# Substitutions in a minibinder against an ArsD family protein

A helical phenylalanine sits among acidic side chains on the target, an arsenic metallochaperone ArsD family protein from Methanomassiliicoccales archaeon RumEn M2. The site also takes in strand residues and a proline-rich tail.

Target sequence: MMKAQMIIYDSEKARKKNASDSSRLMVSLEKLKKAGINVKYVDCKSASDVKGDGEAFDLVSKKGIGVLPLAEYDGALIAEGHYVSDQDLVDFLDVPNGVLSVNRSKALPLYETPAGDCAPNAPDPREQK

Starting binder, 86 residues: NSALNYYYLERIREYAANPESDIPIEGEYAFFRGRWYRIERIRRLSEHHFRLRLLSSRGRYYYLFVKLDDEGGRARVILMRRAPPQ

Backbone model:
């Protein structure tokens, strides 16, 4: 089975606007590459550089490349107007602890619970305070 | 915290073998960080990754990204972000 792909769409304007975070991302992407973990990185000069049929293509087609940076995970937008964090990288890509400076988030149990707050007839969200 | 009971997110396991990538949901709710959300849609991103489209009580849409462990009994909430209205 092919693993889901993360694609980062960047531009020179985005890097200039986010210089510190861009530098952090480049370092992290290199560490991932050395660990055998691939992230596709596209440096866009124009809207035509955003290819494919994912949500990034749709967004750039509508709004132009000024929306960059963007990130997709298997065609779903996971970051708009900012770079993915190291936490996003480790969690989406299952990066082994020690490769980046952050560790994967803890997994929590899924429960079937008889507790009242989780009853099948939960209140309409619009009725919450 | 106990308020993050994933009872309504339990349905993600039921969708794990579903081949459809964008399934409308009715009558299901998620309780997350002290708030109830209507689950309107579940999209499978990969074998263990899902994106839930949630509607808050204020009428705002969010995406909640969730990863199930290999056994399907545990879940990691990866991130939550604002989603565009339909």
């Amino acid at each position: 089975m092919m693993k889901a792909q993360m694609i980062i769409y960047d531009s020179e304007k985005a890097r200039k606007k986010n210089a510190s975070d861009s530098s952090r991302l480049m370092v992290s992407l290199e560490k991932l590459k050395k660990a055998g973990i691939n992230v596709k990185y596209v440096d866009c000069k124009s809207a035509s550089d955003v290819k494919g049929d994912g949500e990034a293509f749709d967004l750039v087609s509508k709004k132009g490349i000024g929306v960059l940076p963007l990130a997709e995970y298997d065609g779903a937008l996971i970051a708009e107007g900012h770079y993915v964090s190291d936490q996003d990288l480790v969690d989406f890509l299952d990066v082994p602890n020690g490769v980046l400076s952050v560790n994967r988030s803890k997994a929590l149990p899924l429960y079937e619970t008889p507790a009242g707050d989780c009853a099948p007839n939960a209140p309409d969200p619009r009725e919450q305070k | 915290n106990s308020a993050l009971n994933y009872y309504y997110l339990e349905r993600i396991r039921e969708y794990a073998a579903n081949p459809e990538s964008d399934i409308p949901i009715e009558g299901e709710y998620a309780f997350f960080r002290g708030r109830w959300y209507r689950i309107e849609r579940i999209r499978r991103l990969s074998e263990h990754h899902f994106r839930l489209r949630l509607l808050s009580s204020r009428g705002r849409y969010y995406y909640l990204f969730v990863k199930l462990d290999d056994e399907g009994g545990r879940a990691r909430v990866i991130l939550m972000r604002r989603a565009p209205p339909q």

All structures and outcomes here are model predictions, so experiments might show different effects on binding. Each trial modifies the baseline, the best design so far, and its substitutions carry forward only if the variant improves on it. Residues belong to the binder unless marked as the target's.

## Trial 1: Leu79→Phe and Arg82→Asp

Problem. In strand 5, Leu79 rests against target Phe92, while Arg82 has no stable partner on the target. What follows from a larger side chain and a reversed charge?

Solution. The pair is predicted to be strongly deleterious, and no reliable complex emerges. Crowding by the ring or repulsion from the acidic target could be responsible.

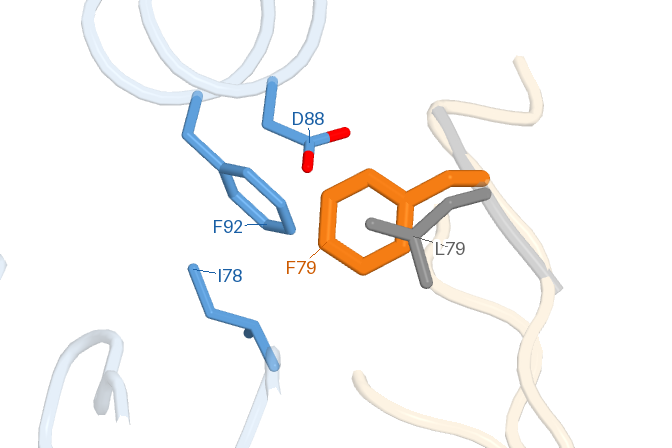
Leu79→Phe overlaid on the earlier pose, with the old side chain gray, the new one orange, and target Ile78, Asp88 and Phe92 blue. In every panel, a dashed line is a polar contact in that particular model; the description keeps to bonds found in a majority of the models.

## Trial 2: Glu20→Gly and Ile78→Leu

Problem. Loop residue Glu20 makes no lasting target contact; Ile78, in strand 5, lies against target Asp91 and Phe92. How do glycine and leucine fare?

Solution. They are predicted to be beneficial and enter the baseline. Leu78 keeps the same neighbors, but the binder shifts, Leu4 gains a backbone hydrogen bond with target Tyr111, and Glu10 no longer sits near target Glu112. Reduced repulsion may help, though neither substitution can be credited alone.

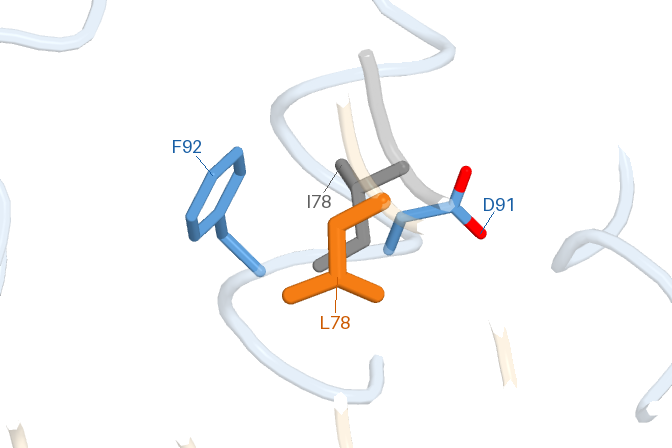
Ile78→Leu beside target Asp91 and Phe92.

## Trial 3: Leu78→Phe and Leu79→Val

Problem. Leu78 touches target Asp91 and Phe92, and Leu79 touches target Ile78 and Phe92. What if the first grows and the second shrinks?

Solution. The prediction is strongly deleterious. Phe78 retains its partners, but Val79 only grazes target Asp88, and the pose moves. Valine may be too short to cover the hydrophobic patch.

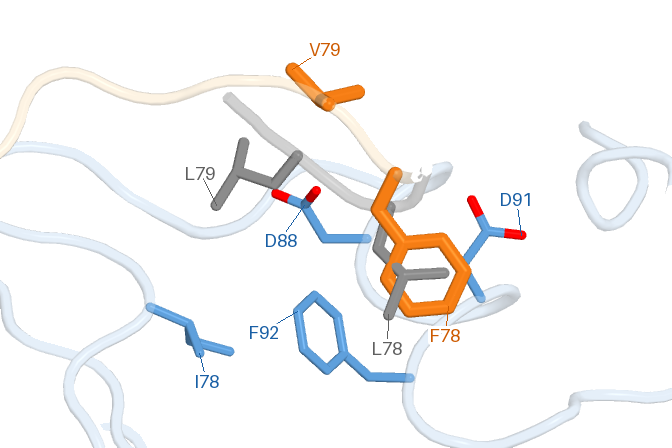
Leu78→Phe and Leu79→Val with target Ile78, Asp88, Asp91 and Phe92.

## Trial 4: Tyr8→Phe and Phe65→Pro

Problem. Tyr8, in helix 1, has no regular target contact, whereas Phe65, in strand 4, meets target Ile78 and Phe92. What do these replacements do?

Solution. They are predicted to be severely deleterious, leaving the binder's placement uncertain. Proline is the likelier cause, since it removes both an aromatic ring and a backbone NH of the kind strands use to pair.

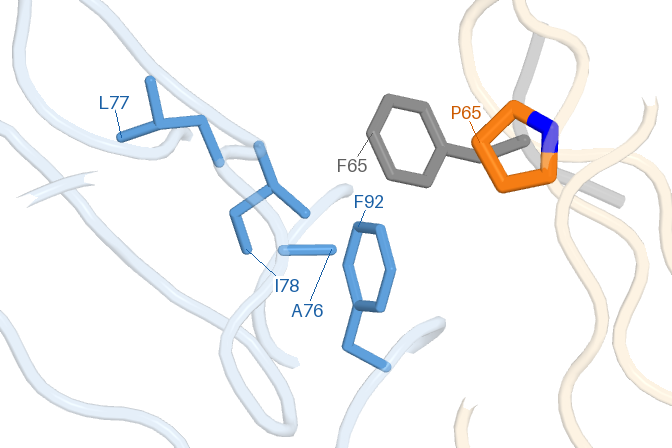
Phe65→Pro near target Ala76, Leu77, Ile78 and Phe92.

## Trial 5: Ala75→Asp

Problem. Ala75, in strand 5, pairs its backbone with target Leu108 and touches target Leu110. How does a carboxylate fare here?

Solution. It is predicted to be deleterious. Asp75 still meets target Leu110, but the backbone bond disappears as the binder shifts. A charge beside leucines is probably costly, and aspartate also tends to suit strands poorly.

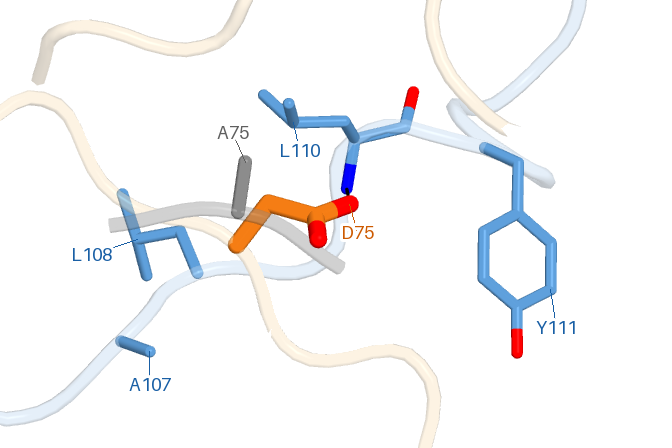
Ala75→Asp with target Ala107, Leu108, Leu110 and Tyr111.

## Trial 6: Asn5→Gly

Problem. Loop residue Asn5 only brushes target Tyr111. What happens without its side chain?

Solution. A deleterious effect is predicted. Gly5 keeps that faint contact, so local interactions do not explain the result. The pose changes and Leu79 leaves target Ile78, perhaps an indirect effect of added flexibility.

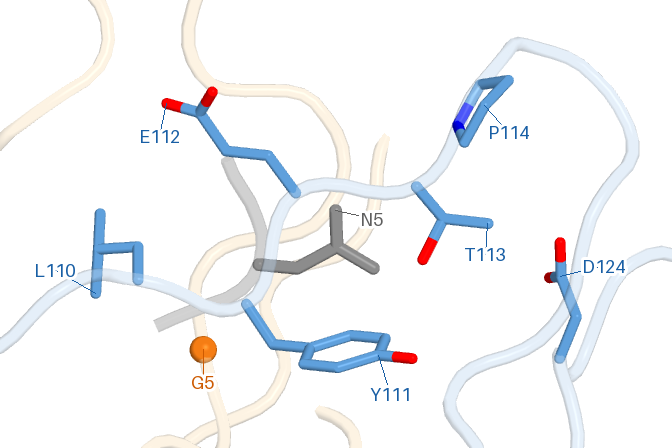
Asn5→Gly near target Leu110, Tyr111 and Glu112.

## Trial 7: Arg43→Tyr and Arg81→Glu

Problem. Arg43, in strand 2, forms a salt bridge with target Glu55 and bonds to the backbone of target Asp74. Arg81, in strand 5, bridges to target Glu80 and contacts target Leu77 and Ile78. What does replacing both do?

Solution. It is predicted to be strongly deleterious, with no dependable bound arrangement. Neither replacement can pair ionically with an acid, and Glu81 may repel target Glu80.

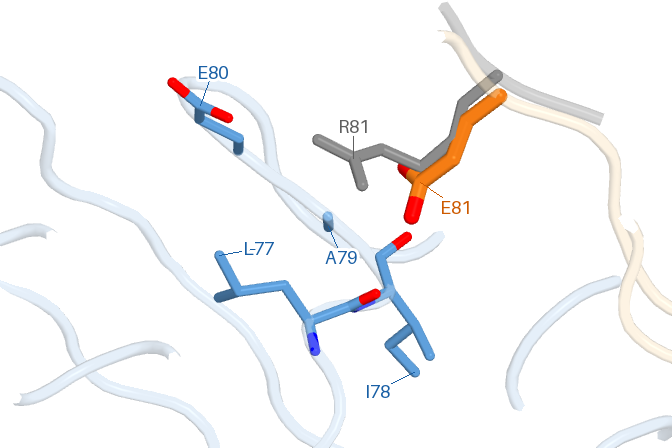
Arg81→Glu beside target Leu77, Ile78 and Glu80.

## Trial 8: Arg43→Tyr and Ala75→Val

Problem. Arg43 pairs with target Glu55, and Ala75 lies along target Leu108 and Leu110. What if Tyr43 comes with valine at position 75?

Solution. This combination is also predicted to be strongly deleterious. Val75 preserves alanine's contacts, but Tyr43 holds none, and in the altered pose Arg81 loses its salt bridge with target Glu80. The missing arginine is the likelier cause, though it is not isolated.

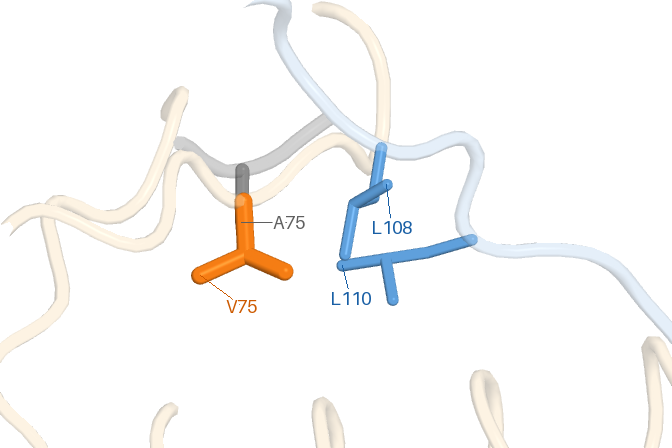
Ala75→Val with target Leu108 and Leu110.

## Trial 9: His49→Lys

Problem. His49, in strand 3, leans on target Tyr73 and hydrogen-bonds to the backbone of target Phe92. How does lysine compare?

Solution. Lysine is predicted to be beneficial and joins the baseline. It lies against target Tyr73 and Phe92 and forms a salt bridge with target Asp94, while Arg76 gains one with target Asp91. Its hydrocarbon stem probably suits the rings while delivering a positive charge to the acid.

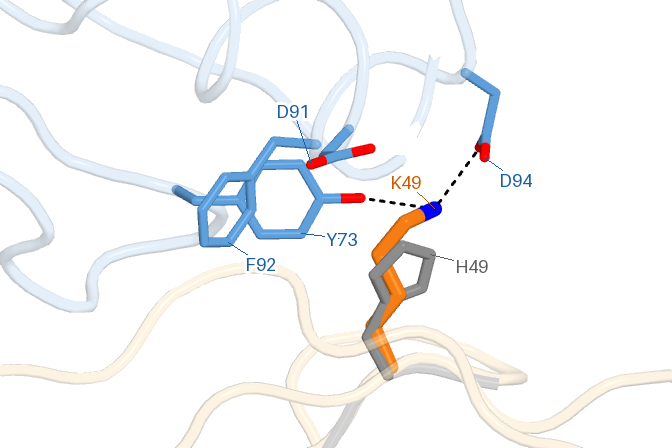
His49→Lys among target Tyr73, Asp91, Phe92 and Asp94.

## Trial 10: Lys49→His and Leu78→Ile

Problem. Lys49 bridges to target Asp94, and Leu78 contacts target Asp91 and Phe92. What if both revert to their starting residues?

Solution. The reversal is predicted to be strongly deleterious. Ile78 keeps the same neighbors, and His49 bonds to the target backbone but lacks the salt bridge. This fits a preference for positive charge at 49, although isoleucine's shape may contribute.

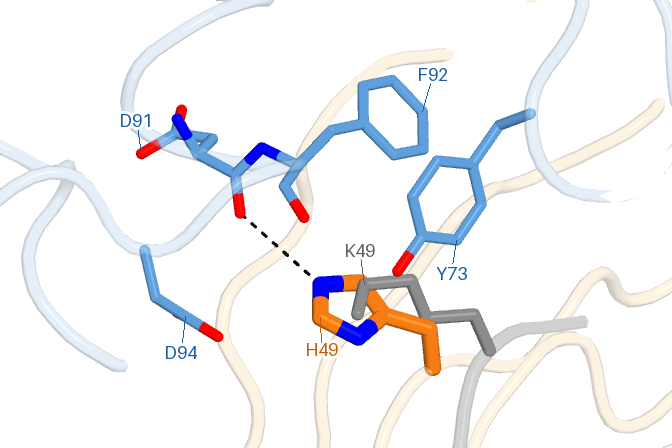
Lys49→His among target Tyr73, Asp91, Phe92 and Asp94.

## Trial 11: Arg33→Glu and Ser57→Ala

Problem. Neither loop residue consistently touches the target in the baseline. What comes of reversing one's charge and removing the other's hydroxyl?

Solution. The predicted effect is beneficial, and both substitutions carry forward. In a shifted pose, Ala57 nestles against target Pro123 and Pro125, and Arg35 bonds to the backbone of target Asp117 and Cys118. A methyl group plausibly suits the proline rings, while Glu33, still without a target partner, could act indirectly.

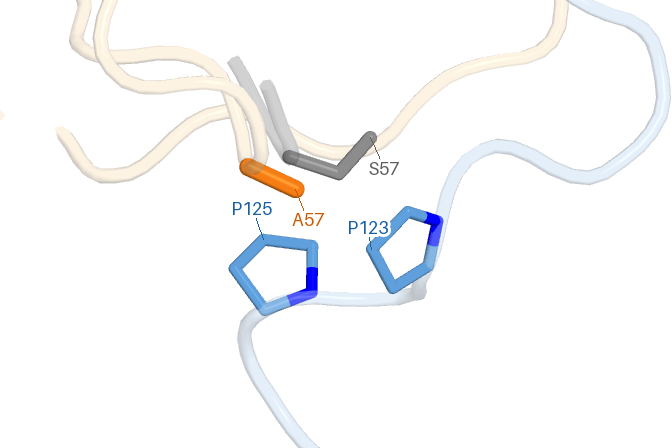
Ser57→Ala with target Pro123 and Pro125, the old binder overlaid on the new pose.

## Trial 12: Tyr29→Trp and Trp36→Asp

Problem. Tyr29, in strand 1, and Trp36, in strand 2, both contact target Pro125 and Arg126; Trp36 also meets target Asp124. How does the design respond?

Solution. The change is predicted to be highly deleterious. Trp29 meets target Ala122 instead, Asp36 only skims the prolines, and Arg35 loses its bonds to the target's tail. That tail probably needs the broad aromatic surface it had.

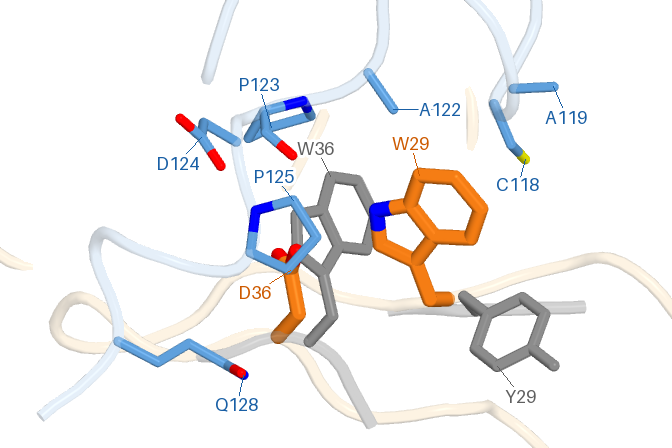
Tyr29→Trp and Trp36→Asp near target Ala122, Pro123 and Pro125, the old binder overlaid on the new pose.

## Trial 13: Phe65→Met and Lys67→Arg

Problem. In strand 4, Phe65 covers target Ile78 and Phe92, and Lys67 pairs with target Asp94. What do chemically similar replacements do?

Solution. They are predicted to be strongly deleterious, and the binder finds no convincing placement. Hydrophobicity and charge are conserved, so shape may matter at either position or both.

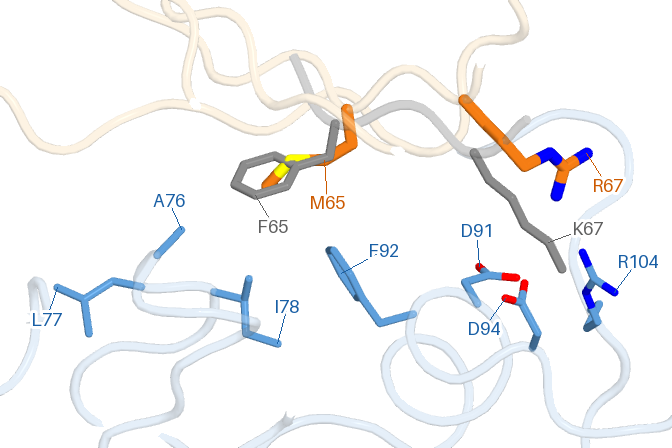
Phe65→Met and Lys67→Arg with target Ile78, Phe92 and Asp94.

## Trial 14: Leu78→Ala and Met80→Leu

Problem. Leu78 sits against target Asp91 and Phe92, while Met80, on the same strand, lightly touches target Leu110, Tyr111 and Glu112. What does shortening both do?

Solution. The prediction is severely deleterious, with no well-defined complex. Alanine may leave a gap beside target Phe92, though an effect of Leu80 cannot be excluded.

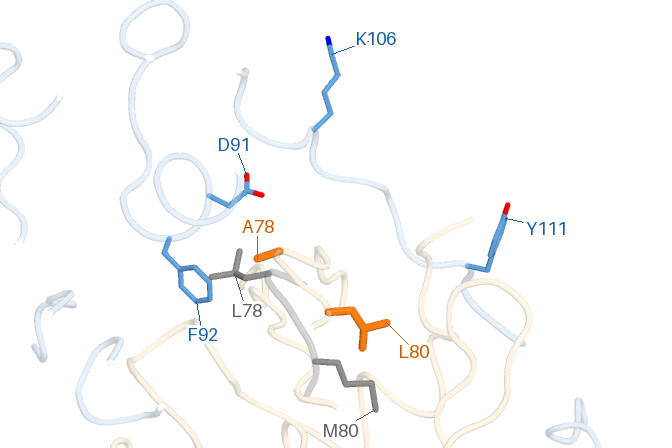
Leu78→Ala and Met80→Leu with target Asp91, Phe92, Lys106 and Tyr111.

## Trial 15: Glu33→Met and Arg51→His

Problem. Glu33 has no persistent target contact; Arg51, in strand 3, forms a salt bridge with target Glu55. How do methionine and histidine fare?

Solution. Together they are predicted to be strongly deleterious. Met33 stays unengaged, and His51 merely brushes target Asp74 and Ala76. The binder shifts, and Arg81 loses its bridge too. Histidine, shorter and mostly uncharged, probably cannot stand in for arginine.

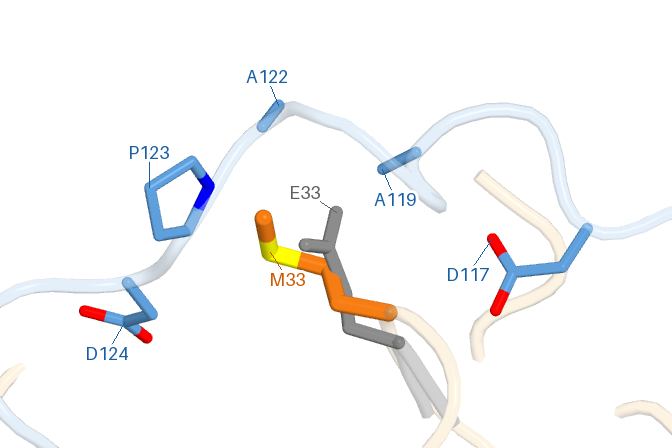
Glu33→Met near target Asp117, Ala122 and Asp124, the old binder overlaid on the new pose.

## Trial 16: Val77→Asn and Leu79→Phe

Problem. In strand 5, Val77 lacks a steady target partner, and Leu79 touches target Phe92. What results from an amide and a ring here?

Solution. A strongly deleterious effect is predicted. Phe79 reaches target Ile78 and Phe92, and Asn77 grazes target Leu108, but the pose moves and Arg35 loses target Asp117. The ring may displace the binder, or asparagine may weaken the strand.

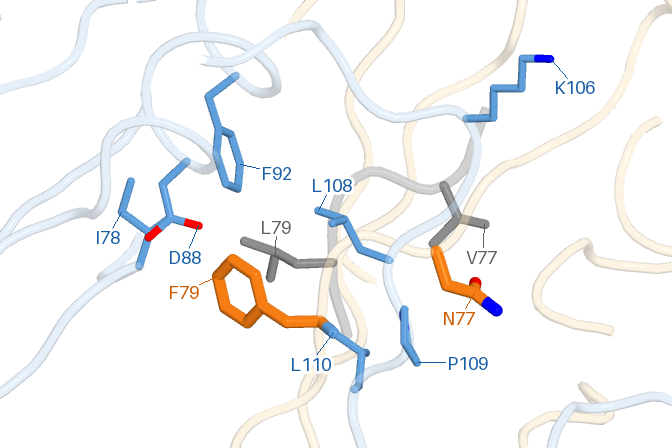
Val77→Asn and Leu79→Phe with target Ile78, Phe92 and Leu108.

## Trial 17: Glu26→Gln and Arg43→His

Problem. Loop residue Glu26 just reaches target Arg126, and Arg43 now forms salt bridges with target Glu55 and Asp74. What if both become largely uncharged?

Solution. The pair is predicted to be strongly deleterious. Gln26 settles against target Pro125 and Arg126, but His43 disengages, and Tyr29 and Trp36 lose target Arg126. The missing salt bridges are a likely cause, possibly alongside disturbed packing at the tail.

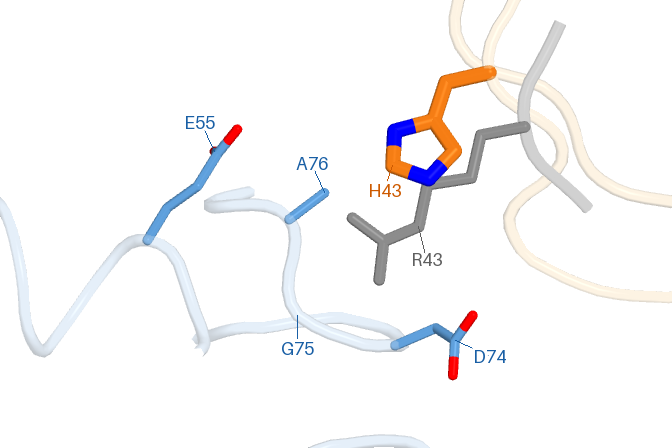
Arg43→His near target Glu55, Asp74, Gly75 and Ala76.

## The final design and what the target wants

The best design comes from trial 11 and is predicted to be far better than the start. It carries Glu20→Gly, Arg33→Glu, His49→Lys, Ser57→Ala and Ile78→Leu.

Final sequence: NSALNYYYLERIREYAANPGSDIPIEGEYAFFEGRWYRIERIRRLSEHKFRLRLLSARGRYYYLFVKLDDEGGRARVLLMRRAPPQ

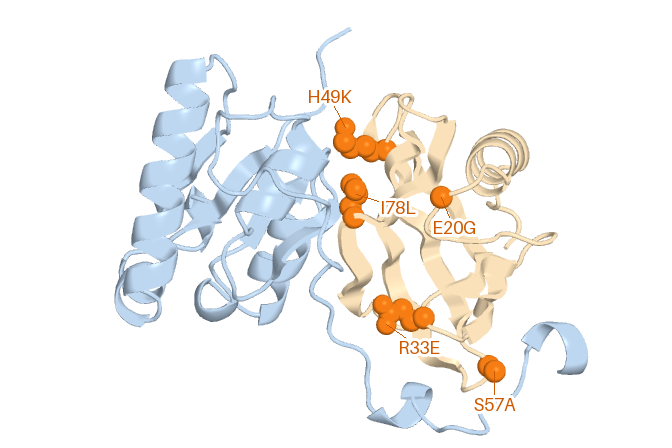
The final complex, with the target pale blue, the binder pale orange, and side chains that differ from the start as orange spheres.

The predictions favor a closely fitted hydrophobic center, with binder Phe65, Leu78 and Leu79 around target Phe92. Variants that enlarge or trim these side chains fare much worse, although each changes two positions at once.

Around that center, they favor long, positive side chains facing the target's acids: Arg43 and Arg51 at target Glu55, Lys49 and Lys67 at target Asp94, and Arg81 at target Glu80. Of these, only Lys49 is supported by a substitution made alone.

Against the target's proline-rich tail, they favor aromatic Tyr29 and Trp36 and small, nonpolar Ala57. In the final model, Arg35, Ser56, Arg58, Arg60 and Tyr62 also surround target Asp117, though no trial varies them.

The predictions argue against replacing the salt-bridging arginines, putting proline in a contact strand, placing aspartate against nonpolar surfaces, or introducing glycine at position 5. Even a substitution that adds a local contact can come with losses elsewhere, so each is best judged across the whole interface.